Client: How does a binder grip a surface where greasy side chains lie among charged ones and exposed backbone? The target is the thiamine biosynthesis protein ThiS, from unclassified Chloroflexota, and I have a 93-residue minibinder.

Target sequence: MTITIIYRRTETQIEKPVDLTVSKLLNQMNLLPEANLVIRKGELLTEHELIKDGDIIKIVPVISGGQL

Starting binder: DKKLEMARKIGKEMQKIFDEFVDKIKKAAGSGGSKKELKKLRKEFRRALLRVFLKYFEDEEEEEDSFVRRSVIKSVRALLRMMDRLVEKAMSQ

Backbone model:
């Protein structure tokens, strides 16, 4: 059971851990919640939102551009 | 300062959307609106707020302006949290 993560124009699929929240996802990626917006299906998500199987999650960092 | 004025302009546009949805949430709650209806309004707010953000930051940028972008992201996060609190309160009465 996977989810798709779009970050800095890179698309990655991962196996979804049990009870994955937006905050947990960001922590696993070493990303600060206060420095990133998270989007699903054209909707901004808050830190406590539960991520579901098959979700496509776009992460928009505070600093756009440049290398990863 | 032109960067401060731009951040204020975008922030006012987002605040206007927030105020419109606060009104919608209060009217729905006052009319006996269901939890499902209130959650739908929150979802619509989240979409509307994203559209404003993308209007200013999704298009190609030749120059990056982290001050304006940082300020706007802080505002977006604050408005999202405030709307969540309003909706939770409305659903609990």
């Amino acid at each position: 059971m996977t989810i798709t993560i779009i970050y800095r124009r890179t698309e990655t699929q991962i196996e979804k851990p049990v009870d994955l929240t937006v905050s947990k996802l960001l922590n696993q990626m070493n990303l600060l919640p206060e420095a990133n917006l998270v989007i699903r299906k054209g909707e901004l998500l808050t830190e406590h939102e539960l991520i579901k199987d098959g979700d496509i999650i776009k992460i928009v960092p505070v600093i756009s551009g440049g290398q990863l | 300062d032109k960067k401060l004025e731009m951040a204020r302009k975008i922030g006012k546009e987002m605040q206007k959307i927030f105020d419109e949805f606060v009104d919608k949430i209060k009217k729905a709650a006052g009319s006996g609106g269901s939890k499902k209806e209130l959650k739908k309004l929150r979802k619509e707010f989240r979409r509307a707020l994203l559209r404003v953000f993308l209007k200013y930051f999704e298009d190609e940028e030749e120059e990056e302006d982290s001050f304006v972008r940082r300020s706007v992201i802080k505002s977006v996060r604050a408005l999202l949290r405030m709307m969540d609190r309003l909706v939770e309160k409305a659903m609990s009465q």

Consultant: It has to cover the hydrophobic patch while giving nearby polar groups partners. Here the binder's second and third helices lie over target Leu37, Ile39, Leu44 and Val62, bordered by target Glu43, Glu47 and Glu49. Every structure and change in binding we discuss is computed, not measured. Each variant makes replacements in the parent sequence, meaning the best binder so far.

Client: Do Ser34 to Gly and Val76 to Ile leave binding unchanged?

Consultant: Yes, predicted binding is about the same, so the parent stays. Binder position 34 is in a loop, with no steady target contact either way. On the third helix, the slightly larger Ile76 rests against target Leu37 just as valine does.

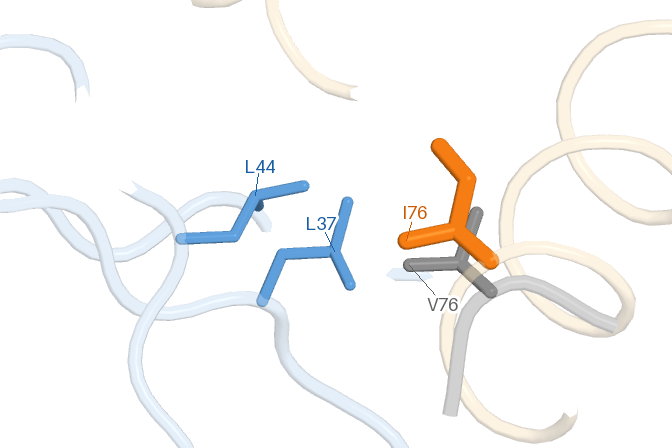
Val76 to Ile near target Leu37 and Leu44, with the old side chain gray, the new one orange and target residues blue. Dashes in these pictures mark polar contacts in a single prediction; some don't hold up in repeat predictions, and the text doesn't count them.

Client: Could you say whether Ile73 to Ala is a favourable change?

Consultant: Very favourable in the prediction, and it becomes the parent sequence. On the third helix, Ile73 touches target Leu37 and Val62, while alanine reaches only Val62. Several neighbouring contacts disappear too, so added contact cannot explain the gain. A small side chain may let the helix settle more comfortably.

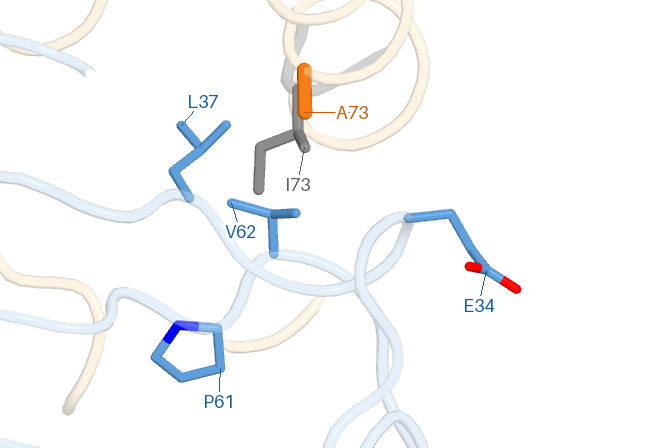
Ile73 to Ala, with target Glu34, Leu37, Pro61 and Val62.

Client: Pick the right word for Arg46 to Lys with Leu80 to His: stronger or weaker?

Consultant: Much weaker, as modelled, and both are dropped. The variant has no reliable docking position. In the parent, second-helix Arg46 forms salt bridges with target Glu43 and Glu49, and both it and third-helix Leu80 lie against target Leu44. Lysine offers fewer hydrogen bonds and histidine is more polar than leucine, so either could be responsible.

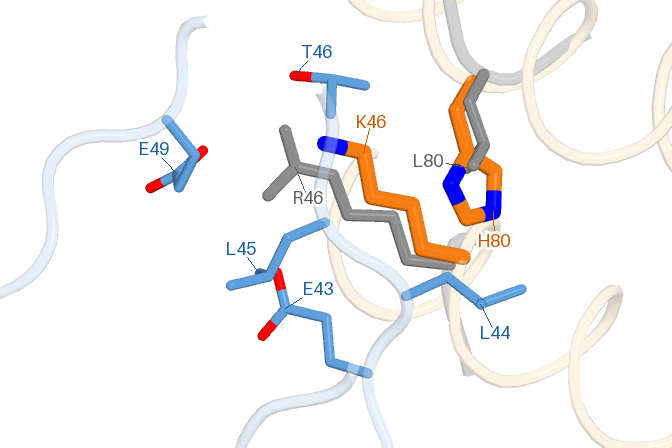
Arg46 to Lys and Leu80 to His, laid onto the parent's pose beside target Glu43, Leu44, Thr46 and Glu49.

Client: Does binding stay the same with Glu61 to Arg and Ala73 to Leu?

Consultant: No, predicted binding falls sharply, and the parent stands. In the binder's loop, Glu61 pairs with target Arg9, whereas arginine carries the same charge as that partner and finds no steady contact. Leu73 touches more than alanine does, adding target Glu34, Ala35 and Leu37. Crowding would fit the isoleucine result, but the charge reversal could also contribute.

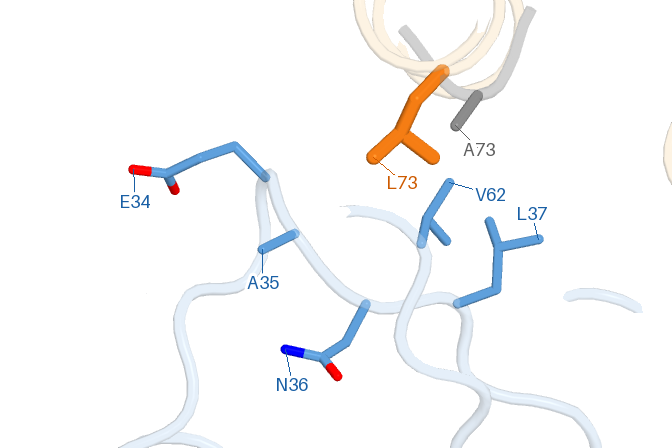
Ala73 to Leu, with target Glu34, Ala35, Asn36, Leu37 and Val62.

Client: Is Arg47 to Lys with Glu61 to Pro favourable?

Consultant: Yes, the pair is predicted to help and is carried forward. Lys47 on the second helix still touches target Glu43 but lacks arginine's hydrogen bond to the backbone of target Lys41. Proline trades the Arg9 salt bridge for packing along target Pro61 through Ser64. Binder Glu63 and Arg69 gain hydrogen bonds to target Ser64 and Val62, respectively. The loop seems to sit differently, though neither replacement can take sole credit.

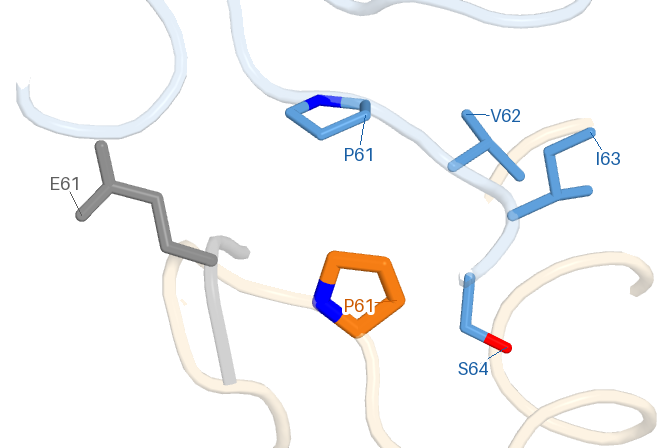
Glu61 to Pro, with the old binder laid onto the new pose beside target Pro61, Val62, Ile63 and Ser64.

Client: Stronger or weaker with Lys43 to Arg and Pro61 to Ala?

Consultant: Neither; the predictions are about equal, so the parent is retained. Both basic side chains at second-helix position 43 lean on target Glu43. Ala61 loses proline's contacts, and binder Arg69 loses its bond to target Val62, suggesting that those interactions are dispensable.

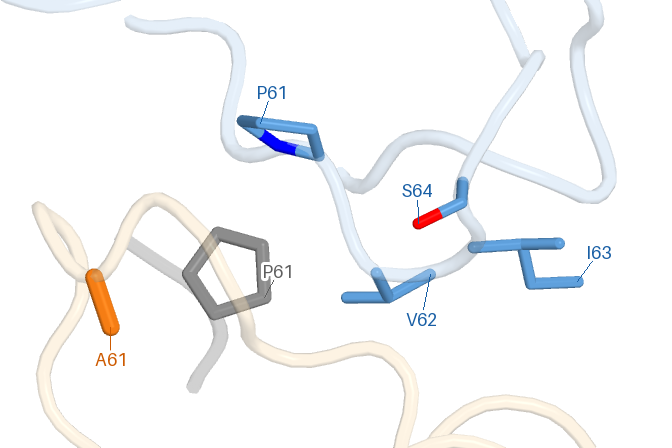
Pro61 to Ala, with target Pro61, Val62, Ile63 and Ser64.

Client: Do Leu50 to Gln and Glu60 to Ala leave binding as it is?

Consultant: No, computed binding drops a long way, and neither is kept. On the second helix, Gln50 meets the same target residues as leucine, Ile39, Gly42 and Leu44, but puts a polar amide on a greasy surface, which is probably costly. Ala60 gains a backbone hydrogen bond to target Arg9 while neighbouring loop contacts shift, so the blame may be shared.

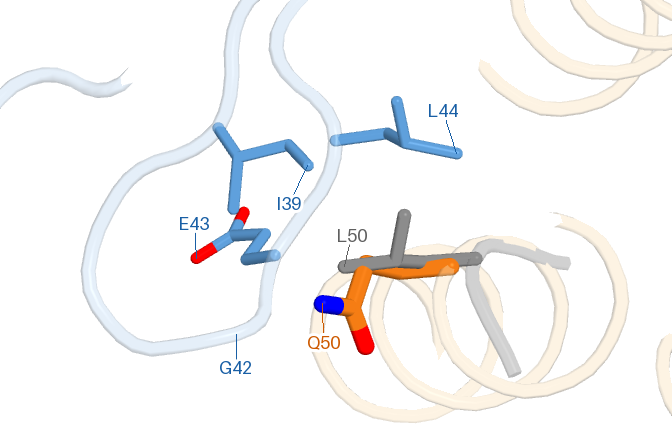
Leu50 to Gln, with target Ile39, Gly42, Glu43 and Leu44.

Client: Would you call Arg69 to Met favourable?

Consultant: No, it is unfavourable in the model and is set aside. From the third helix, Arg69 donates hydrogen bonds to the backbone of target Pro61 and Val62. Methionine still touches Val62, but its side chain cannot donate such bonds, a likely reason for the decline.

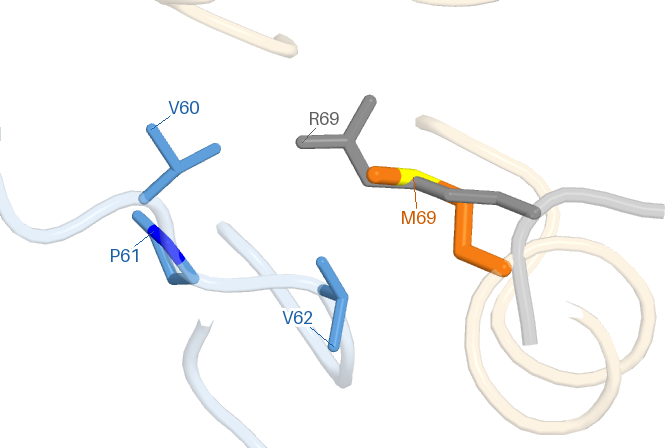
Arg69 to Met, with target Val60, Pro61 and Val62.

Client: Which word fits Leu50 to Ser, stronger or weaker?

Consultant: Weaker, by prediction, so leucine stays. Serine keeps contact with target Leu44 and makes a hydrogen bond to the backbone of target Gly42, but no longer reaches Ile39. Together with the glutamine variant, this suggests that the spot needs hydrophobic bulk.

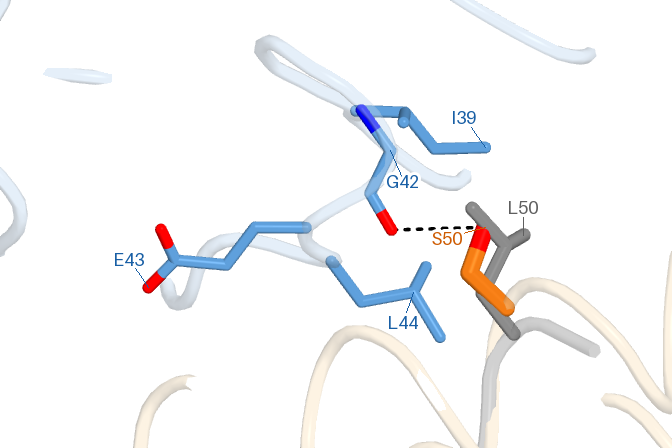
Leu50 to Ser, with target Ile39, Gly42, Glu43 and Leu44.

Client: Is binding unchanged by Arg46 to Ile and Leu80 to Met?

Consultant: No, it is predicted to fall steeply, with no dependable bound arrangement, and the parent remains. Isoleucine cannot replace arginine's salt bridges to target Glu43 and Glu49. Methionine preserves the greasy character facing target Leu44, making position 46 the likelier cause, though this variant does not separate them.

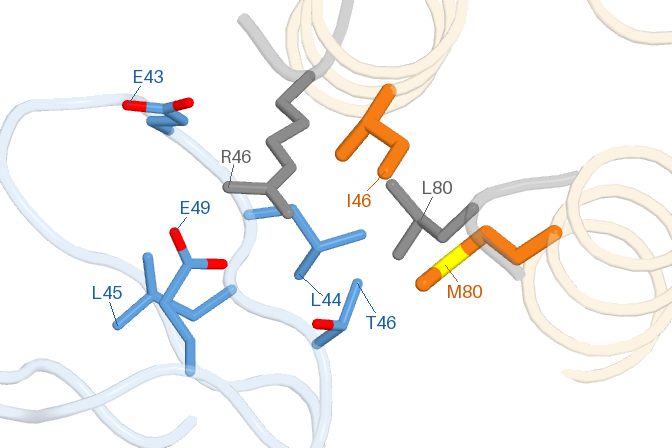
Arg46 to Ile and Leu80 to Met, with target Glu43, Leu44, Leu45, Thr46 and Glu49.

Client: Could you say whether Pro61 to Tyr is favourable?

Consultant: It is about neutral in the prediction, so proline is kept. Tyrosine makes no steady target contact, and the hydrogen bonds to target Ser64 and Val62 disappear. As with alanine, the binder seems to manage without proline's packing.

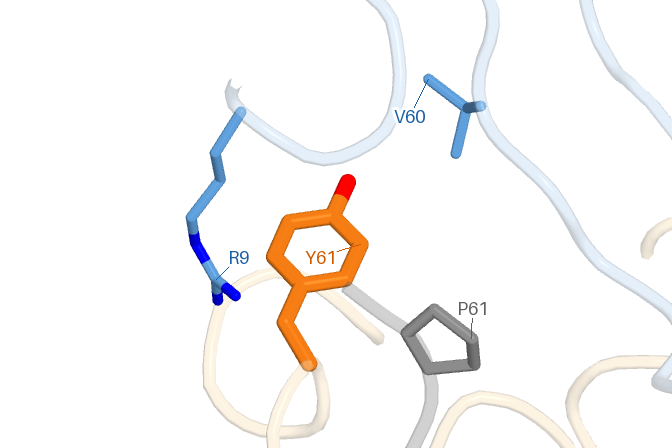
Pro61 to Tyr, with the old binder laid onto the new pose near target Arg9 and Val60.

Client: Stronger or weaker for Lys43 to Asn with Arg69 to Ile?

Consultant: Weaker, as computed, and we keep the parent. Asn43 still touches target Glu43, though without a positive charge. Ile69 rests on target Val62 but forfeits the backbone hydrogen bonds. That echoes methionine at this position, without ruling out a cost from asparagine.

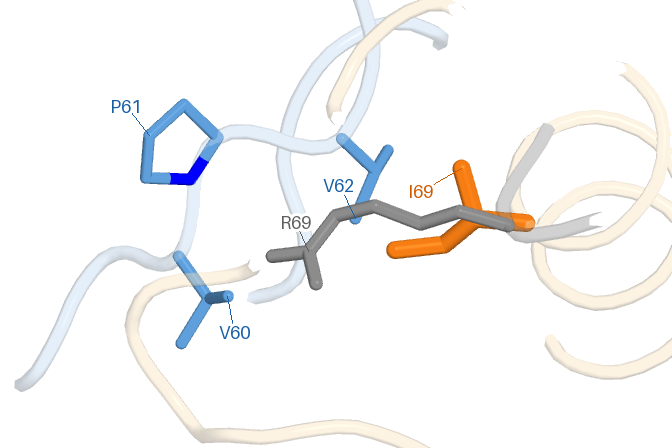
Arg69 to Ile, with target Val60, Pro61 and Val62.

Client: Does Phe53 to Leu leave binding unchanged?

Consultant: No, modelled binding goes down greatly, so phenylalanine stays. Its ring extends from the second helix onto target Leu37, while leucine only grazes Leu37 and Leu44. Being hydrophobic is apparently not enough here; the ring's reach and broad face probably matter.

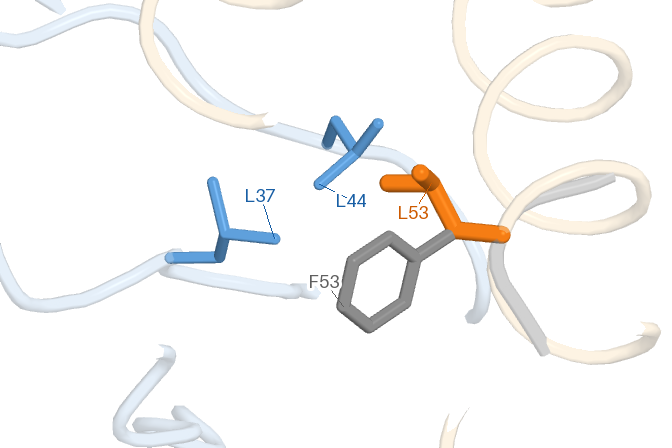
Phe53 to Leu, with target Leu37 and Leu44.

Client: Is Arg46 to Met with Arg81 to Ile a favourable change?

Consultant: No, it is strongly unfavourable in the prediction and is discarded. Met46 still lies against target Glu43 and Leu44 but makes no salt bridges. On the third helix, Ile81 loses arginine's pairing with target Glu47. Binder Arg42 picks up target Thr46 and Glu49, which seemingly cannot offset removing two positive charges from this acidic rim.

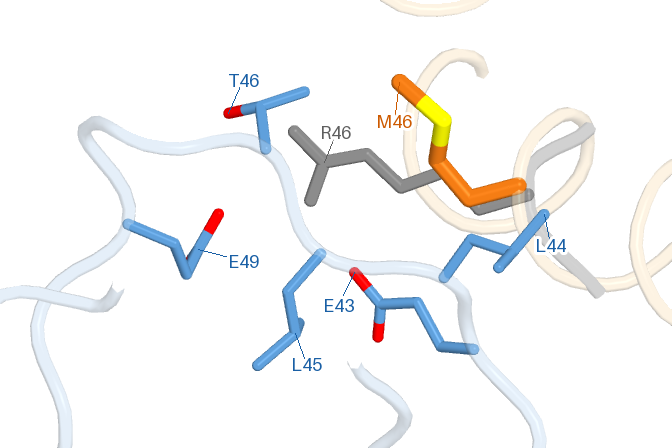
Arg46 to Met, with target Glu43, Leu44, Leu45, Thr46 and Glu49.

Client: Pick the word for Glu63 to Arg with Arg77 to Glu: stronger or weaker?

Consultant: Weaker is the prediction, and the parent holds. In the loop, Arg63 still bonds to target Ser64, using its backbone. On the third helix, Arg77 touches target Glu34 and bonds to its backbone, whereas glutamate merely brushes target Pro33, Asn36 and Leu37. Losing a donor and adding negative charge near Glu34 could explain it, although both replacements reverse a charge.

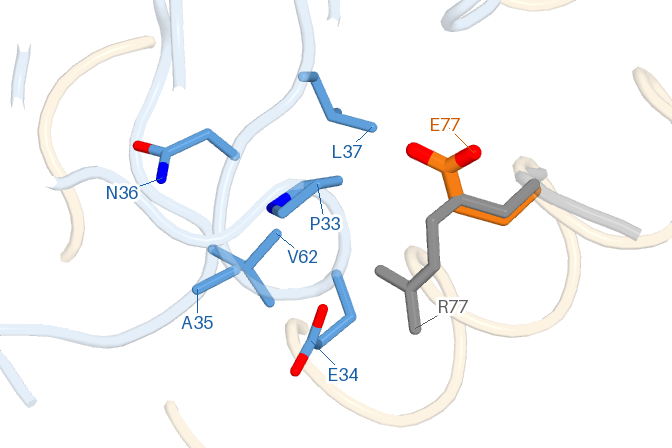
Arg77 to Glu, with target Pro33, Glu34, Asn36, Leu37 and Val62.

Client: Does binding stay level with Glu20 to Lys and Val22 to Ala?

Consultant: Yes, predicted binding is essentially unchanged, and the parent stays. Both positions are on the first helix, with no steady target contact before or after.

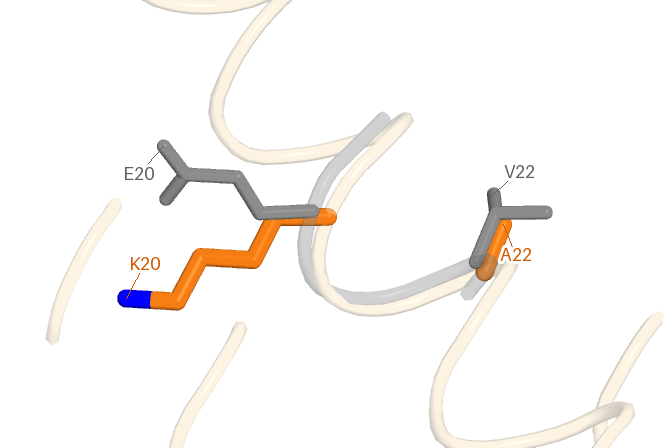
Glu20 to Lys and Val22 to Ala, with no target residue close enough to draw.

Client: Are Asp59 to Gly and Asp84 to Leu favourable?

Consultant: No, they are computed to be very unfavourable and are left behind. In the loop, glycine gives up aspartate's salt bridge with target Lys58. On the third helix, Leu84 touches target Thr46 but loses aspartate's hydrogen bond to it. Binder Arg46 also loses its bridge to target Glu43. Any of these losses could contribute.

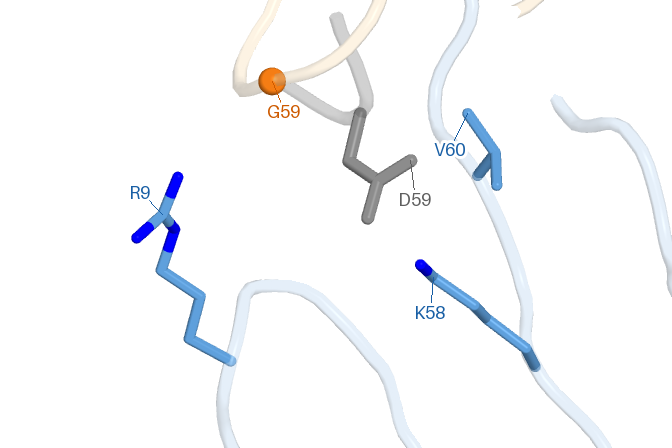
Asp59 to Gly, with target Arg9, Lys58 and Val60.

Client: Stronger or weaker with Asp59 to Glu and Arg77 to His?

Consultant: Stronger, as predicted, and both are adopted. The longer Glu59 keeps the salt bridge with target Lys58 and also packs against it. His77 still touches target Glu34, but hydrogen-bonds to the backbone of target Pro33 and Asn36 instead. Binder Arg46 and Leu80 gain contact with target Thr46. Either replacement, or both, may drive the improvement.

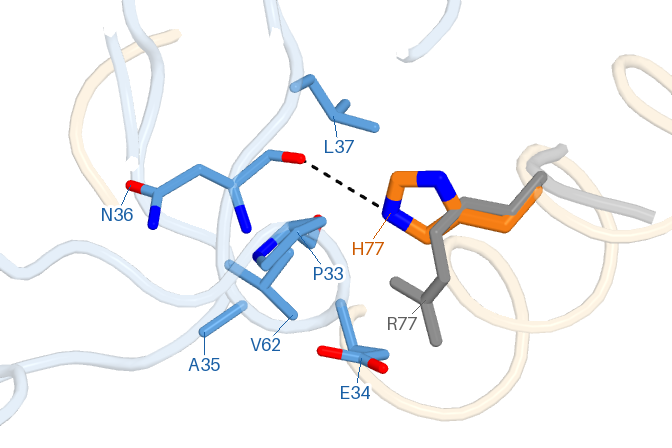
Arg77 to His, with target Pro33, Glu34, Ala35, Asn36 and Leu37.

Client: Which design is best overall?

Consultant: That last variant, which has a confidently modelled interface and is predicted to bind far better than the start. It carries Arg47 to Lys, Asp59 to Glu, Glu61 to Pro, Ile73 to Ala and Arg77 to His.

Final binder: DKKLEMARKIGKEMQKIFDEFVDKIKKAAGSGGSKKELKKLRKEFRKALLRVFLKYFEEEPEEEDSFVRRSVAKSVHALLRMMDRLVEKAMSQ

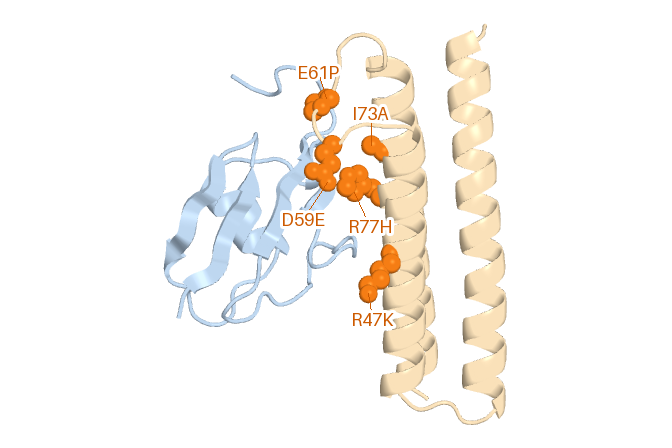
The final complex, with the target pale blue, the binder pale orange and side chains that differ from the start as orange spheres.

Client: So what does this target want from a binder?

Consultant: The predictions favour a closely fitted hydrophobic centre: binder Phe53 on target Leu37, Leu50 on target Ile39 and Leu44, and a small Ala73 over target Val62. Around it, they favour Arg69 bonding to the target backbone.

Evidence from paired replacements also supports binder Arg46 against target Glu43 and Glu49, Leu80 on target Leu44, an acid at 59 facing target Lys58, Asp84 at target Thr46, and a hydrogen-bond donor such as histidine at 77. Binder position 61 tolerates proline, alanine or tyrosine.

On these predictions, avoid polar side chains at 50, a smaller one at 53, bulk at 73, and replacements that strip charge or hydrogen bonds from the rim.